The target is the bacterial MmcQ-like protein.

Target sequence: MNTQQAKDLCNSFPAAVEALHGPPSNILTYTVGGKHFAWFKTSEPEQWRFSFRATPERFLELTGMPGVKPARFMARYHWVTIVNVRAFPEDYLRELVQWSYERALASLSKTRQRALLAAIQA

Starting binder, a nanobody numbered sequentially along the chain: QVQLVQSGGGLVQAGGSLRLSCAASVRLLDILGMGWYRQAPGKQRELVADILLDGVLYYADSGKGRFTISRDNAKNTVYLQMNRLKPEDTAVYYCHAIVFSPDGPNAWGQGTQVTVSS

Backbone model:
């Protein structure tokens, strides 16, 4: 999966919001109901490194893989960073990002979840 | 761009209490997470506690059960209440904020000395 395909994946989820924060921030964020589920770093070094949330078990497995590390400041919350999405197995990445999205959605109240999903279907 | 202004700290006897404050120049609702780090002489800066925008909390073991992080969104301020202080808690305490994402900009407060005498 290339960077554009990973962006397309993030944008494919119901009620996902993409936000570009230009210089000096240099990040591209993905949220649902204001809850982050993924982001890219848009500047050097490691431009387009990709971060998302994992389960505690997958966090340990993922951070042992080449090119995967704990996300800055968020390791205790099981966020991981993939330095290069092209070097990562595509089907596995789709599964991991789907879970991160679902976890973010589930962190909202049921009322908020229903409102967000209803607005999309309208 | 986010400025963090710390207050509180000082000298206290072992067993005493202090409350640290950190005021942000922007709304806390625009900050993904804020927290407190500390650095003792000759040691690396270590996390003490933080709070995410969604209200999820973390406490390092060194202060768990004695320290409480809280926030007041109306005042754009995060607090660290430190109870039953020990000489080992002596350090410079730094407030930290993450804007938009951990890969984006982050800000540090100026530092506040906490000294706990035995």
């Amino acid at each position: 999966m290339n960077t554009q395909q990973a962006k397309d994946l993030c944008n494919s989820f119901p009620a996902a919001v993409e936000a570009l924060h230009g210089p000096p921030s240099n990040i591209l964020t993905y949220t649902v109901g204001g809850k982050h589920f993924a982001w890219f770093k848009t500047s050097e070094p490691e431009q387009w490194r990709f971060s998302f949330r994992a389960t505690p078990e997958r966090f340990l497995e993922l951070t042992g893989m080449p090119g995967v590390k704990p996300a800055r400041f968020m390791a205790r919350y099981h966020w991981v960073t993939i330095v290069n999405v092209r070097a990562f197995p595509e089907d596995y990445l789709r599964e991991l990002v789907q879970w991160s999205y679902e976890r973010a959605l589930a962190s909202l109240s049921k009322t908020r979840q229903r409102a967000l999903l209803a607005a999309i279907q309208a | 761009q986010v400025q963090l202004v710390q207050s509180g700290g000082g000298l206290v006897q072992a067993g005493g209490s202090l409350r640290l404050s950190c005021a942000a120049s922007v709304r806390l609702l625009d900050i993904l997470g804020m927290g407190w780090y500390r650095q003792a002489p000759g040691k690396q800066r270590e996390l003490v506690a933080d709070i995410l925008l969604d209200g999820v909390l973390y406490y390092a073991d060194s202060g768990k059960g004695r320290f409480t992080i809280s926030r007041d969104n109306a005042k754009n301020t995060v607090y660290l209440q430190m109870n039953r202080l020990k000489p080992e808690d002596t350090a410079v305490y730094y407030c930290h904020a993450i804007v938009f994402s951990p890969d984006g900009p982050n800000a540090w407060g100026q530092g506040t000395q906490v000294t706990v005498s035995s």

Everything that follows is computed: the structures are modelled, and each verdict of better or worse comes from a structure prediction model's view of the interface, not from a laboratory measurement.

## P102->G

Problem: I hope you don't mind my asking, but does P102->G, in the binder's CDR3, reduce how well the binder is predicted to hold the target?

Solution: No, the predicted hold is about the same, so the starting design remains the baseline. P102 rests against the target's W39, R72 and M74, and its backbone hydrogen-bonds to R72. G102 keeps that backbone bond but has no side chain to rest on anything. Elsewhere, the binder's L32 gains a contact with W39, which may offset the loss.

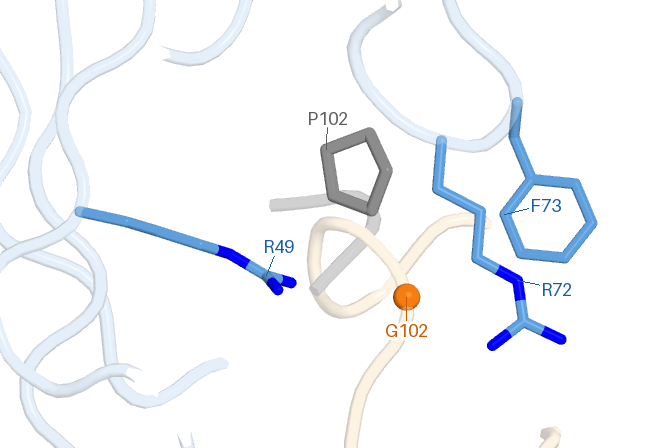
P102->G with the old binder laid onto the new pose, near target residues R49, R72 and F73; the old side chain is gray, the new one orange and the target blue. Throughout, dashed lines are the polar contacts of just the one model drawn; the text counts only contacts that most of the models share.

## P102->T

Problem: Which direction does predicted binding move with P102->T, which puts a small polar side chain at the same CDR3 position?

Solution: Nowhere; it stays roughly flat, and the baseline is unchanged. T102 loses the backbone hydrogen bond to R72 as well as the packing on W39, R72 and M74, keeping only slight contact with K41, P45, R49 and R72. The binder's N106 also lets go of F73, while L32 again gains W39. Two different replacements now leave the prediction level, so proline's own contacts seem dispensable on this baseline.

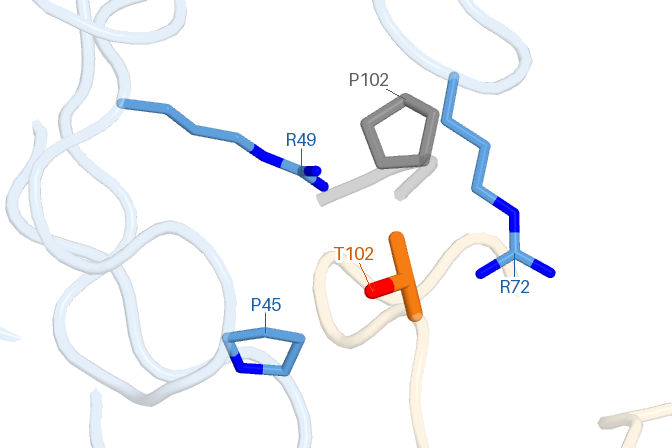
P102->T with the old binder laid onto the new pose, near target residues P45, R49 and R72.

## S101->F

Problem: True or false: S101->F, which swaps a small CDR3 side chain for a large aromatic one, would boost the binder's predicted affinity for the target.

Solution: False; predicted affinity stays about level, and the baseline stands. S101 sits against the target's W39. F101 leaves W39 and lies against K41 instead, while the binder's L32 picks up W39. One plausible reading is that these changes simply balance out.

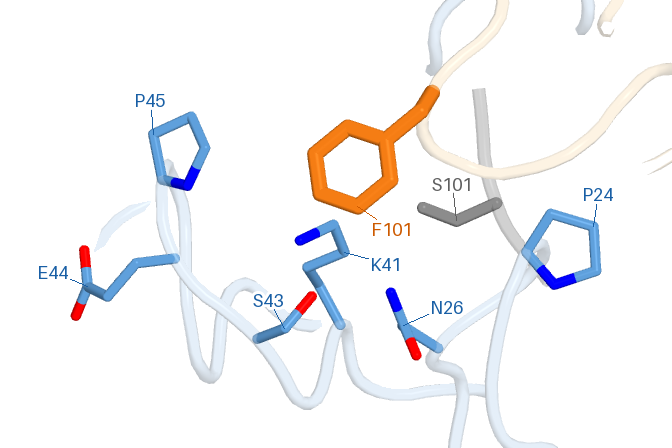
S101->F with the old binder laid onto the new pose, near target residues P24, N26, K41, S43, E44 and P45.

## L53->E

Problem: How would L53->E, which trades a greasy CDR2 side chain for an acidic one, change the predicted interaction with the target?

Solution: It would strengthen it, and this mutant becomes the baseline. L53 has no steady contact with the target. E53 packs on K35 and H36, its backbone hydrogen-bonds to K35, and its side chain hydrogen-bonds to both the backbone and the side chain of H36. The likely reason is that an acid suits this polar, basic patch better than leucine does. The pose also shifts, though: the binder's L32 gains W39 and M74, and D54 gains a salt bridge with R103, so the new glutamate contacts may not be the whole story.

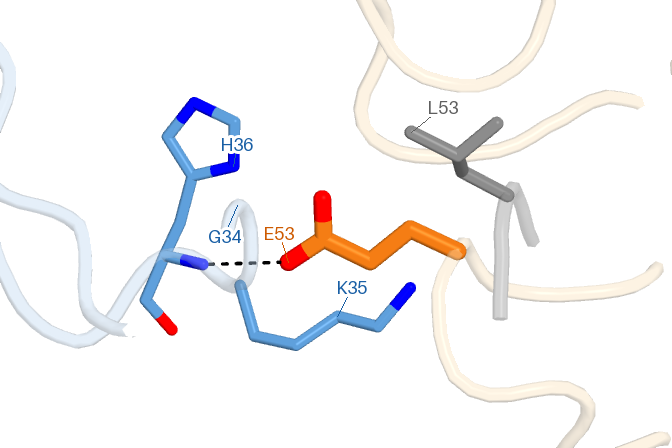
L53->E, near target residues G34, K35 and H36.

## Y58->I

Problem: I hope you don't mind my asking, but does Y58->I, in CDR2, reduce how well the binder is predicted to hold the target?

Solution: Yes, the predicted hold is reduced, and the baseline keeps its tyrosine. Y58 packs on the target's R76 and Y77; I58 reaches only Y77. The binder's Y37 gains a hydrogen bond to R76, but L52 loses M74, V56 loses Y77 and H96 loses F73. Probably isoleucine, with no aromatic ring, cannot cover both target residues as tyrosine does.

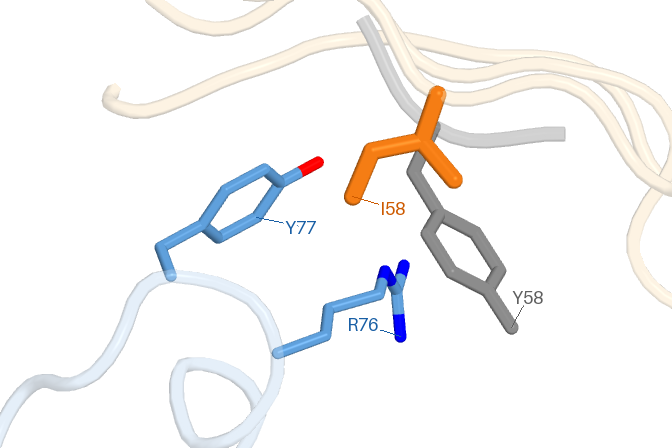
Y58->I, near target residues R76 and Y77.

## N106->E

Problem: Which direction does predicted binding move with N106->E, a substitution that adds a negative charge near the end of CDR3?

Solution: Nowhere; it stays about flat, and the baseline is unchanged. N106 packs on the target's F73. E106 keeps that contact, and adds packing and a salt bridge with R72. On paper this looks like a gain, yet the prediction does not reward it, and the contacts do not say why.

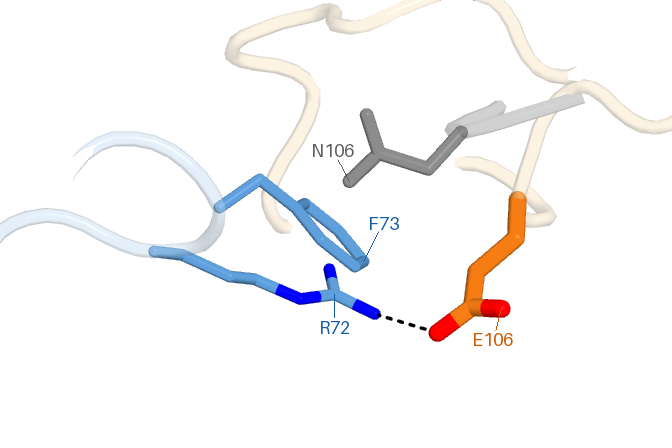
N106->E, near target residues R72 and F73.

## D50->P

Problem: True or false: D50->P, at the start of CDR2, would boost the binder's predicted affinity for the target.

Solution: False; predicted affinity goes down, and by a large margin, so the baseline keeps its aspartate. D50 makes a salt bridge with the target's R76, and both packs on and hydrogen-bonds to Y77. With P50, the model can no longer place the binder with confidence, so there are no new contacts to read. A likely cause is that proline has no charge with which to pair R76.

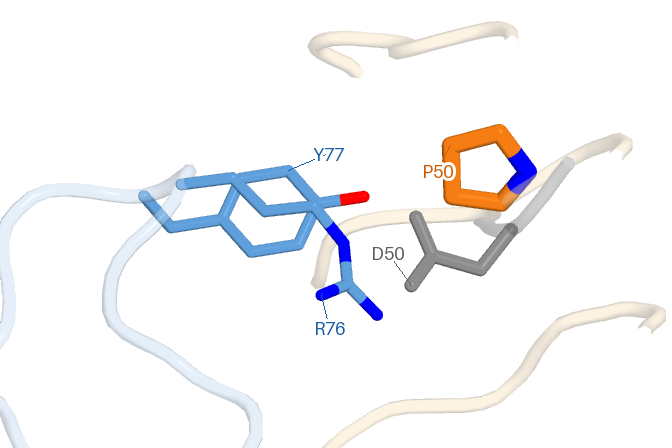
D50->P laid onto the earlier design's pose, near target residues R76 and Y77.

## G33->V

Problem: How would G33->V, which gives a bare CDR1 position a small greasy side chain, change the predicted interaction with the target?

Solution: It would strengthen it, by a large margin, and this mutant is the new baseline. G33 makes no steady contact; V33 packs on the target's M74. Around it, the binder's Y37 gains a hydrogen bond to R76, while D50 gains packing on R76 and a backbone hydrogen bond to Y77. There are costs too: L52 and I98 both lose M74, and D103 loses a salt bridge with K41. The inference is that a modest hydrophobic side chain suits the greasy surface of M74.

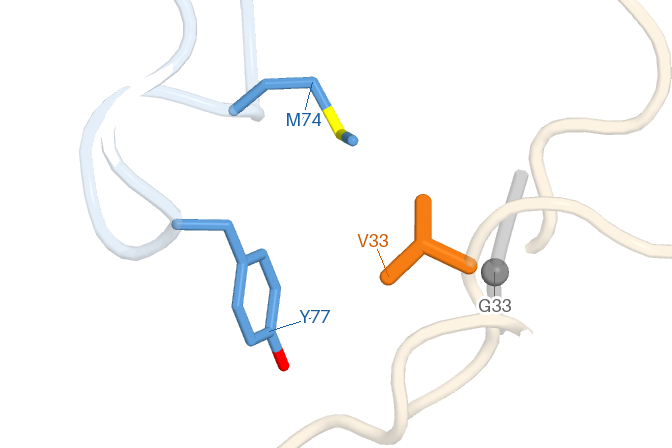
G33->V, near target residues M74 and Y77.

## Y58->N

Problem: I hope you don't mind my asking, but does Y58->N, tried on the new baseline, reduce how well the binder is predicted to hold the target?

Solution: Yes, the predicted hold is greatly reduced, and the baseline stays as it is. Y58 packs on the target's R76 and Y77. With N58 the model settles on no trustworthy pose. Asparagine is smaller, polar and has no ring, so it probably cannot replace that broad packing.

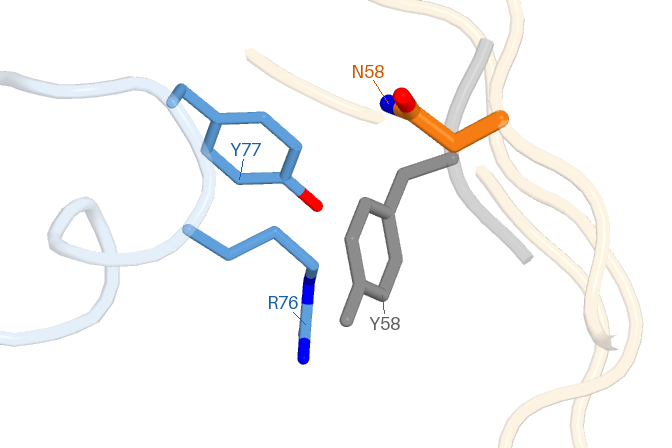
Y58->N, near target residues R76 and Y77.

## Y58->M

Problem: Which direction does predicted binding move with Y58->M, which offers a long, flexible, greasy side chain in place of the ring?

Solution: Downward, and far; the baseline is kept. M58 still packs on the target's Y77 but loses R76, just as isoleucine does. Several neighbours rearrange: V33 gains Y77, F100 swaps H21 for H36, and P102 gains I27, while Y37 loses F73 and D50 loses its backbone hydrogen bond to Y77. Length and greasiness do not seem to be enough; the aromatic ring appears to matter.

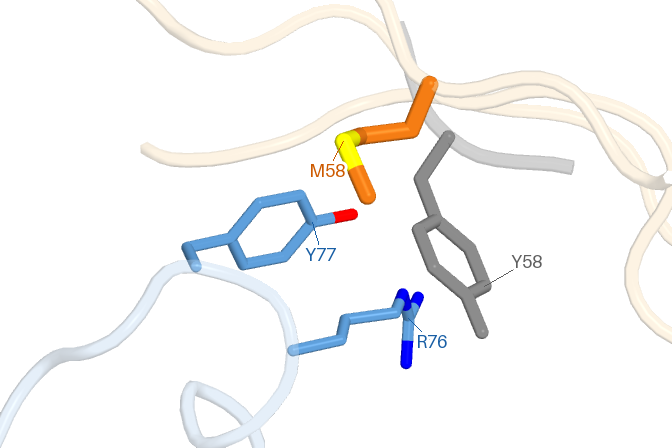
Y58->M, near target residues R76 and Y77.

## P102->G, on the current baseline

Problem: True or false: P102->G, now tried alongside E53 and V33, would boost the binder's predicted affinity for the target.

Solution: True, predicted affinity goes up, and the mutant becomes the baseline. Yet the contacts thin out. P102 packs on the target's W39, R72, F73 and M74, with a backbone hydrogen bond to R72; G102 only grazes those four residues. Y37 also loses F73, and P105 loses P24. Nothing in these contacts explains the gain. What we can say is that the same substitution is neutral on the starting design, so its effect seems to depend on the surroundings.

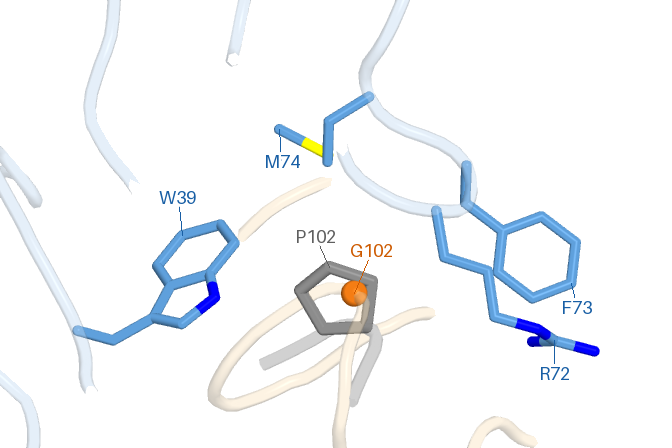
P102->G, near target residues W39, R72, F73 and M74.

## L52->A

Problem: How would L52->A, which trims a CDR2 side chain to a stub, change the predicted interaction with the target?

Solution: It would weaken it severely, and the baseline keeps its leucine. L52 packs on the target's Y77, and A52 still touches it, but the binder's Y58 loses its own contact with Y77. Perhaps alanine is too small to fill the space beside that ring.

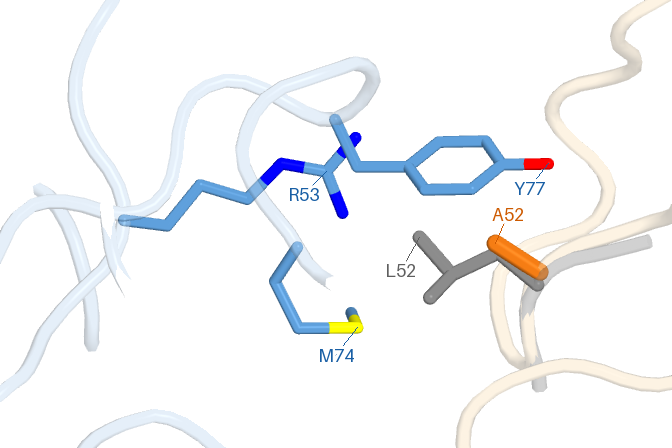
L52->A, near target residues R53, M74 and Y77.

## S101->F, on the current baseline

Problem: I hope you don't mind my asking, but does S101->F, repeated on this baseline, reduce how well the binder is predicted to hold the target?

Solution: Yes, the predicted hold is reduced, and serine stays. S101 packs on the target's I27 and W39. F101 touches more, namely H36, W39, M74 and W79, and the binder's D103 gains a salt bridge with R72. But L32 loses W39 and N106 loses F73. The bulky ring may be winning its contacts at its neighbours' expense.

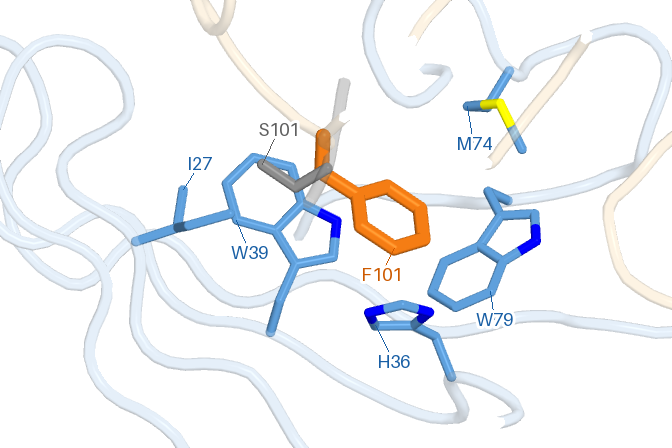
S101->F, near target residues I27, H36, W39, M74 and W79.

## D54->Y

Problem: Which direction does predicted binding move with D54->Y, which replaces a CDR2 acid with a large aromatic side chain?

Solution: Downward, by a large margin, so the baseline keeps D54. This aspartate makes salt bridges with two target arginines, R53 and R103. With Y54 the modelled pose is no longer reliable. Tyrosine carries no negative charge to offer those arginines, which is the likely trouble.

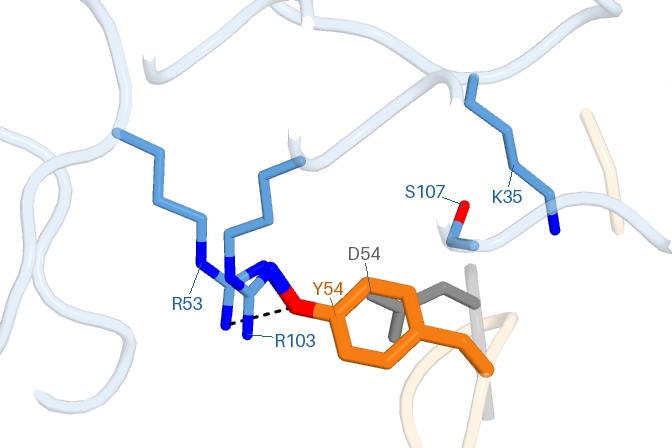
D54->Y, near target residues K35, R53, R103 and S107.

## D50->P, on the current baseline

Problem: True or false: D50->P, tried again now that the surroundings have changed, would boost the binder's predicted affinity for the target.

Solution: False; predicted affinity goes down, again by a large margin, and the baseline holds. D50 now packs on the target's R76 and Y77, forms a salt bridge with R76, and hydrogen-bonds to Y77 through both backbone and side chain. P50 once more leaves the model without a dependable pose. Losing the charge opposite R76 remains a reasonable explanation, but proline also constrains the backbone, so this substitution cannot separate the two.

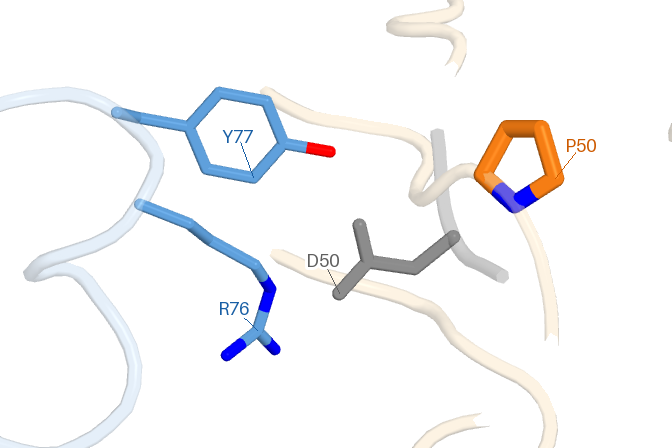
D50->P laid onto the earlier design's pose, near target residues R76 and Y77.

## D50->L

Problem: How would D50->L, which removes the charge without bringing in proline's ring, change the predicted interaction with the target?

Solution: It would weaken it, again severely, and D50 stays in the baseline. L50 gives no confident placement either. Since leucine lacks proline's constraint, the result points to the missing acid, the partner of R76, as the likelier problem.

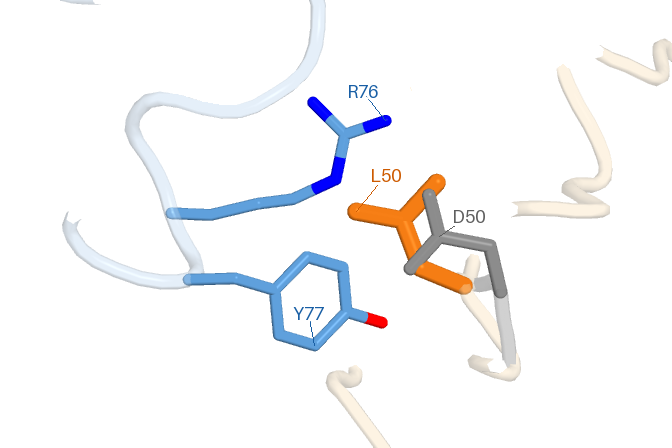
D50->L laid onto the earlier design's pose, near target residues R76 and Y77.

## E53->W

Problem: I hope you don't mind my asking, but does E53->W, at the CDR2 position that began as leucine, reduce how well the binder is predicted to hold the target?

Solution: Yes, the predicted hold is greatly reduced, and the glutamate stays. E53 packs on the target's K35 and H36 and hydrogen-bonds to both; with W53, no pose can be trusted. Losing the acid is unlikely to be the whole cause, because the starting design has an uncharged leucine here and still gives a pose. Tryptophan's bulk probably adds to the harm.

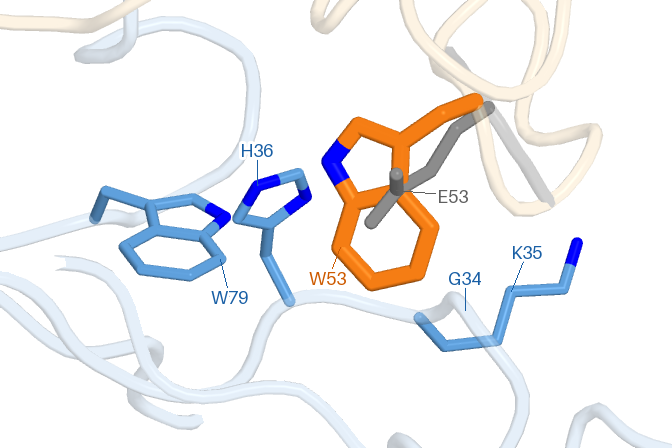
E53->W, near target residues G34, K35, H36 and W79.

## What this target wants from a binder

The overall best is the last baseline, which carries L53->E, G33->V and P102->G and is predicted to be far better than the start.

Final binder sequence: QVQLVQSGGGLVQAGGSLRLSCAASVRLLDILVMGWYRQAPGKQRELVADILEDGVLYYADSGKGRFTISRDNAKNTVYLQMNRLKPEDTAVYYCHAIVFSGDGPNAWGQGTQVTVSS

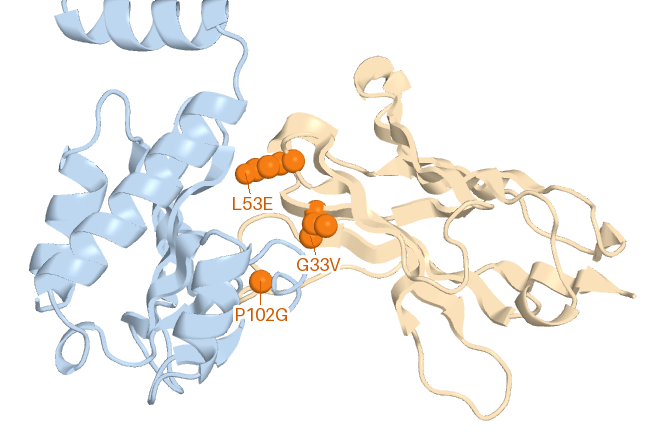
The whole final complex, with the target in pale blue, the binder in pale orange and the side chains that differ from the start as orange spheres.

The predictions favor a CDR2 that answers the target's basic residues with acids. Position 50 wants an aspartate facing R76 and Y77: proline and leucine both fail there. Position 54 also favors aspartate, set between R53 and R103, though tyrosine is the only alternative tried. At position 53, glutamate suits K35 and H36 better than leucine, and bulky tryptophan is best avoided.

Beside these acids, Y77 wants to be well covered. Position 58 favors tyrosine, which spans R76 and Y77; isoleucine, methionine and asparagine all do worse. Position 52 favors leucine over the smaller alanine. In CDR1, valine at position 33 is strongly preferred to glycine, probably because it gives M74 a greasy partner.

CDR3 calls for more caution. At position 102, glycine helps only on the later baseline, for reasons the contacts do not show, and threonine is neutral on the first. At position 101, small serine is the safer choice, since phenylalanine is neutral at first and harmful later. At position 106, an extra salt bridge to R72 brings no predicted benefit, a useful reminder that adding a contact does not always improve a design. F100 and D103 also touch the target in the final model, but no substitution tests them, so their importance remains open.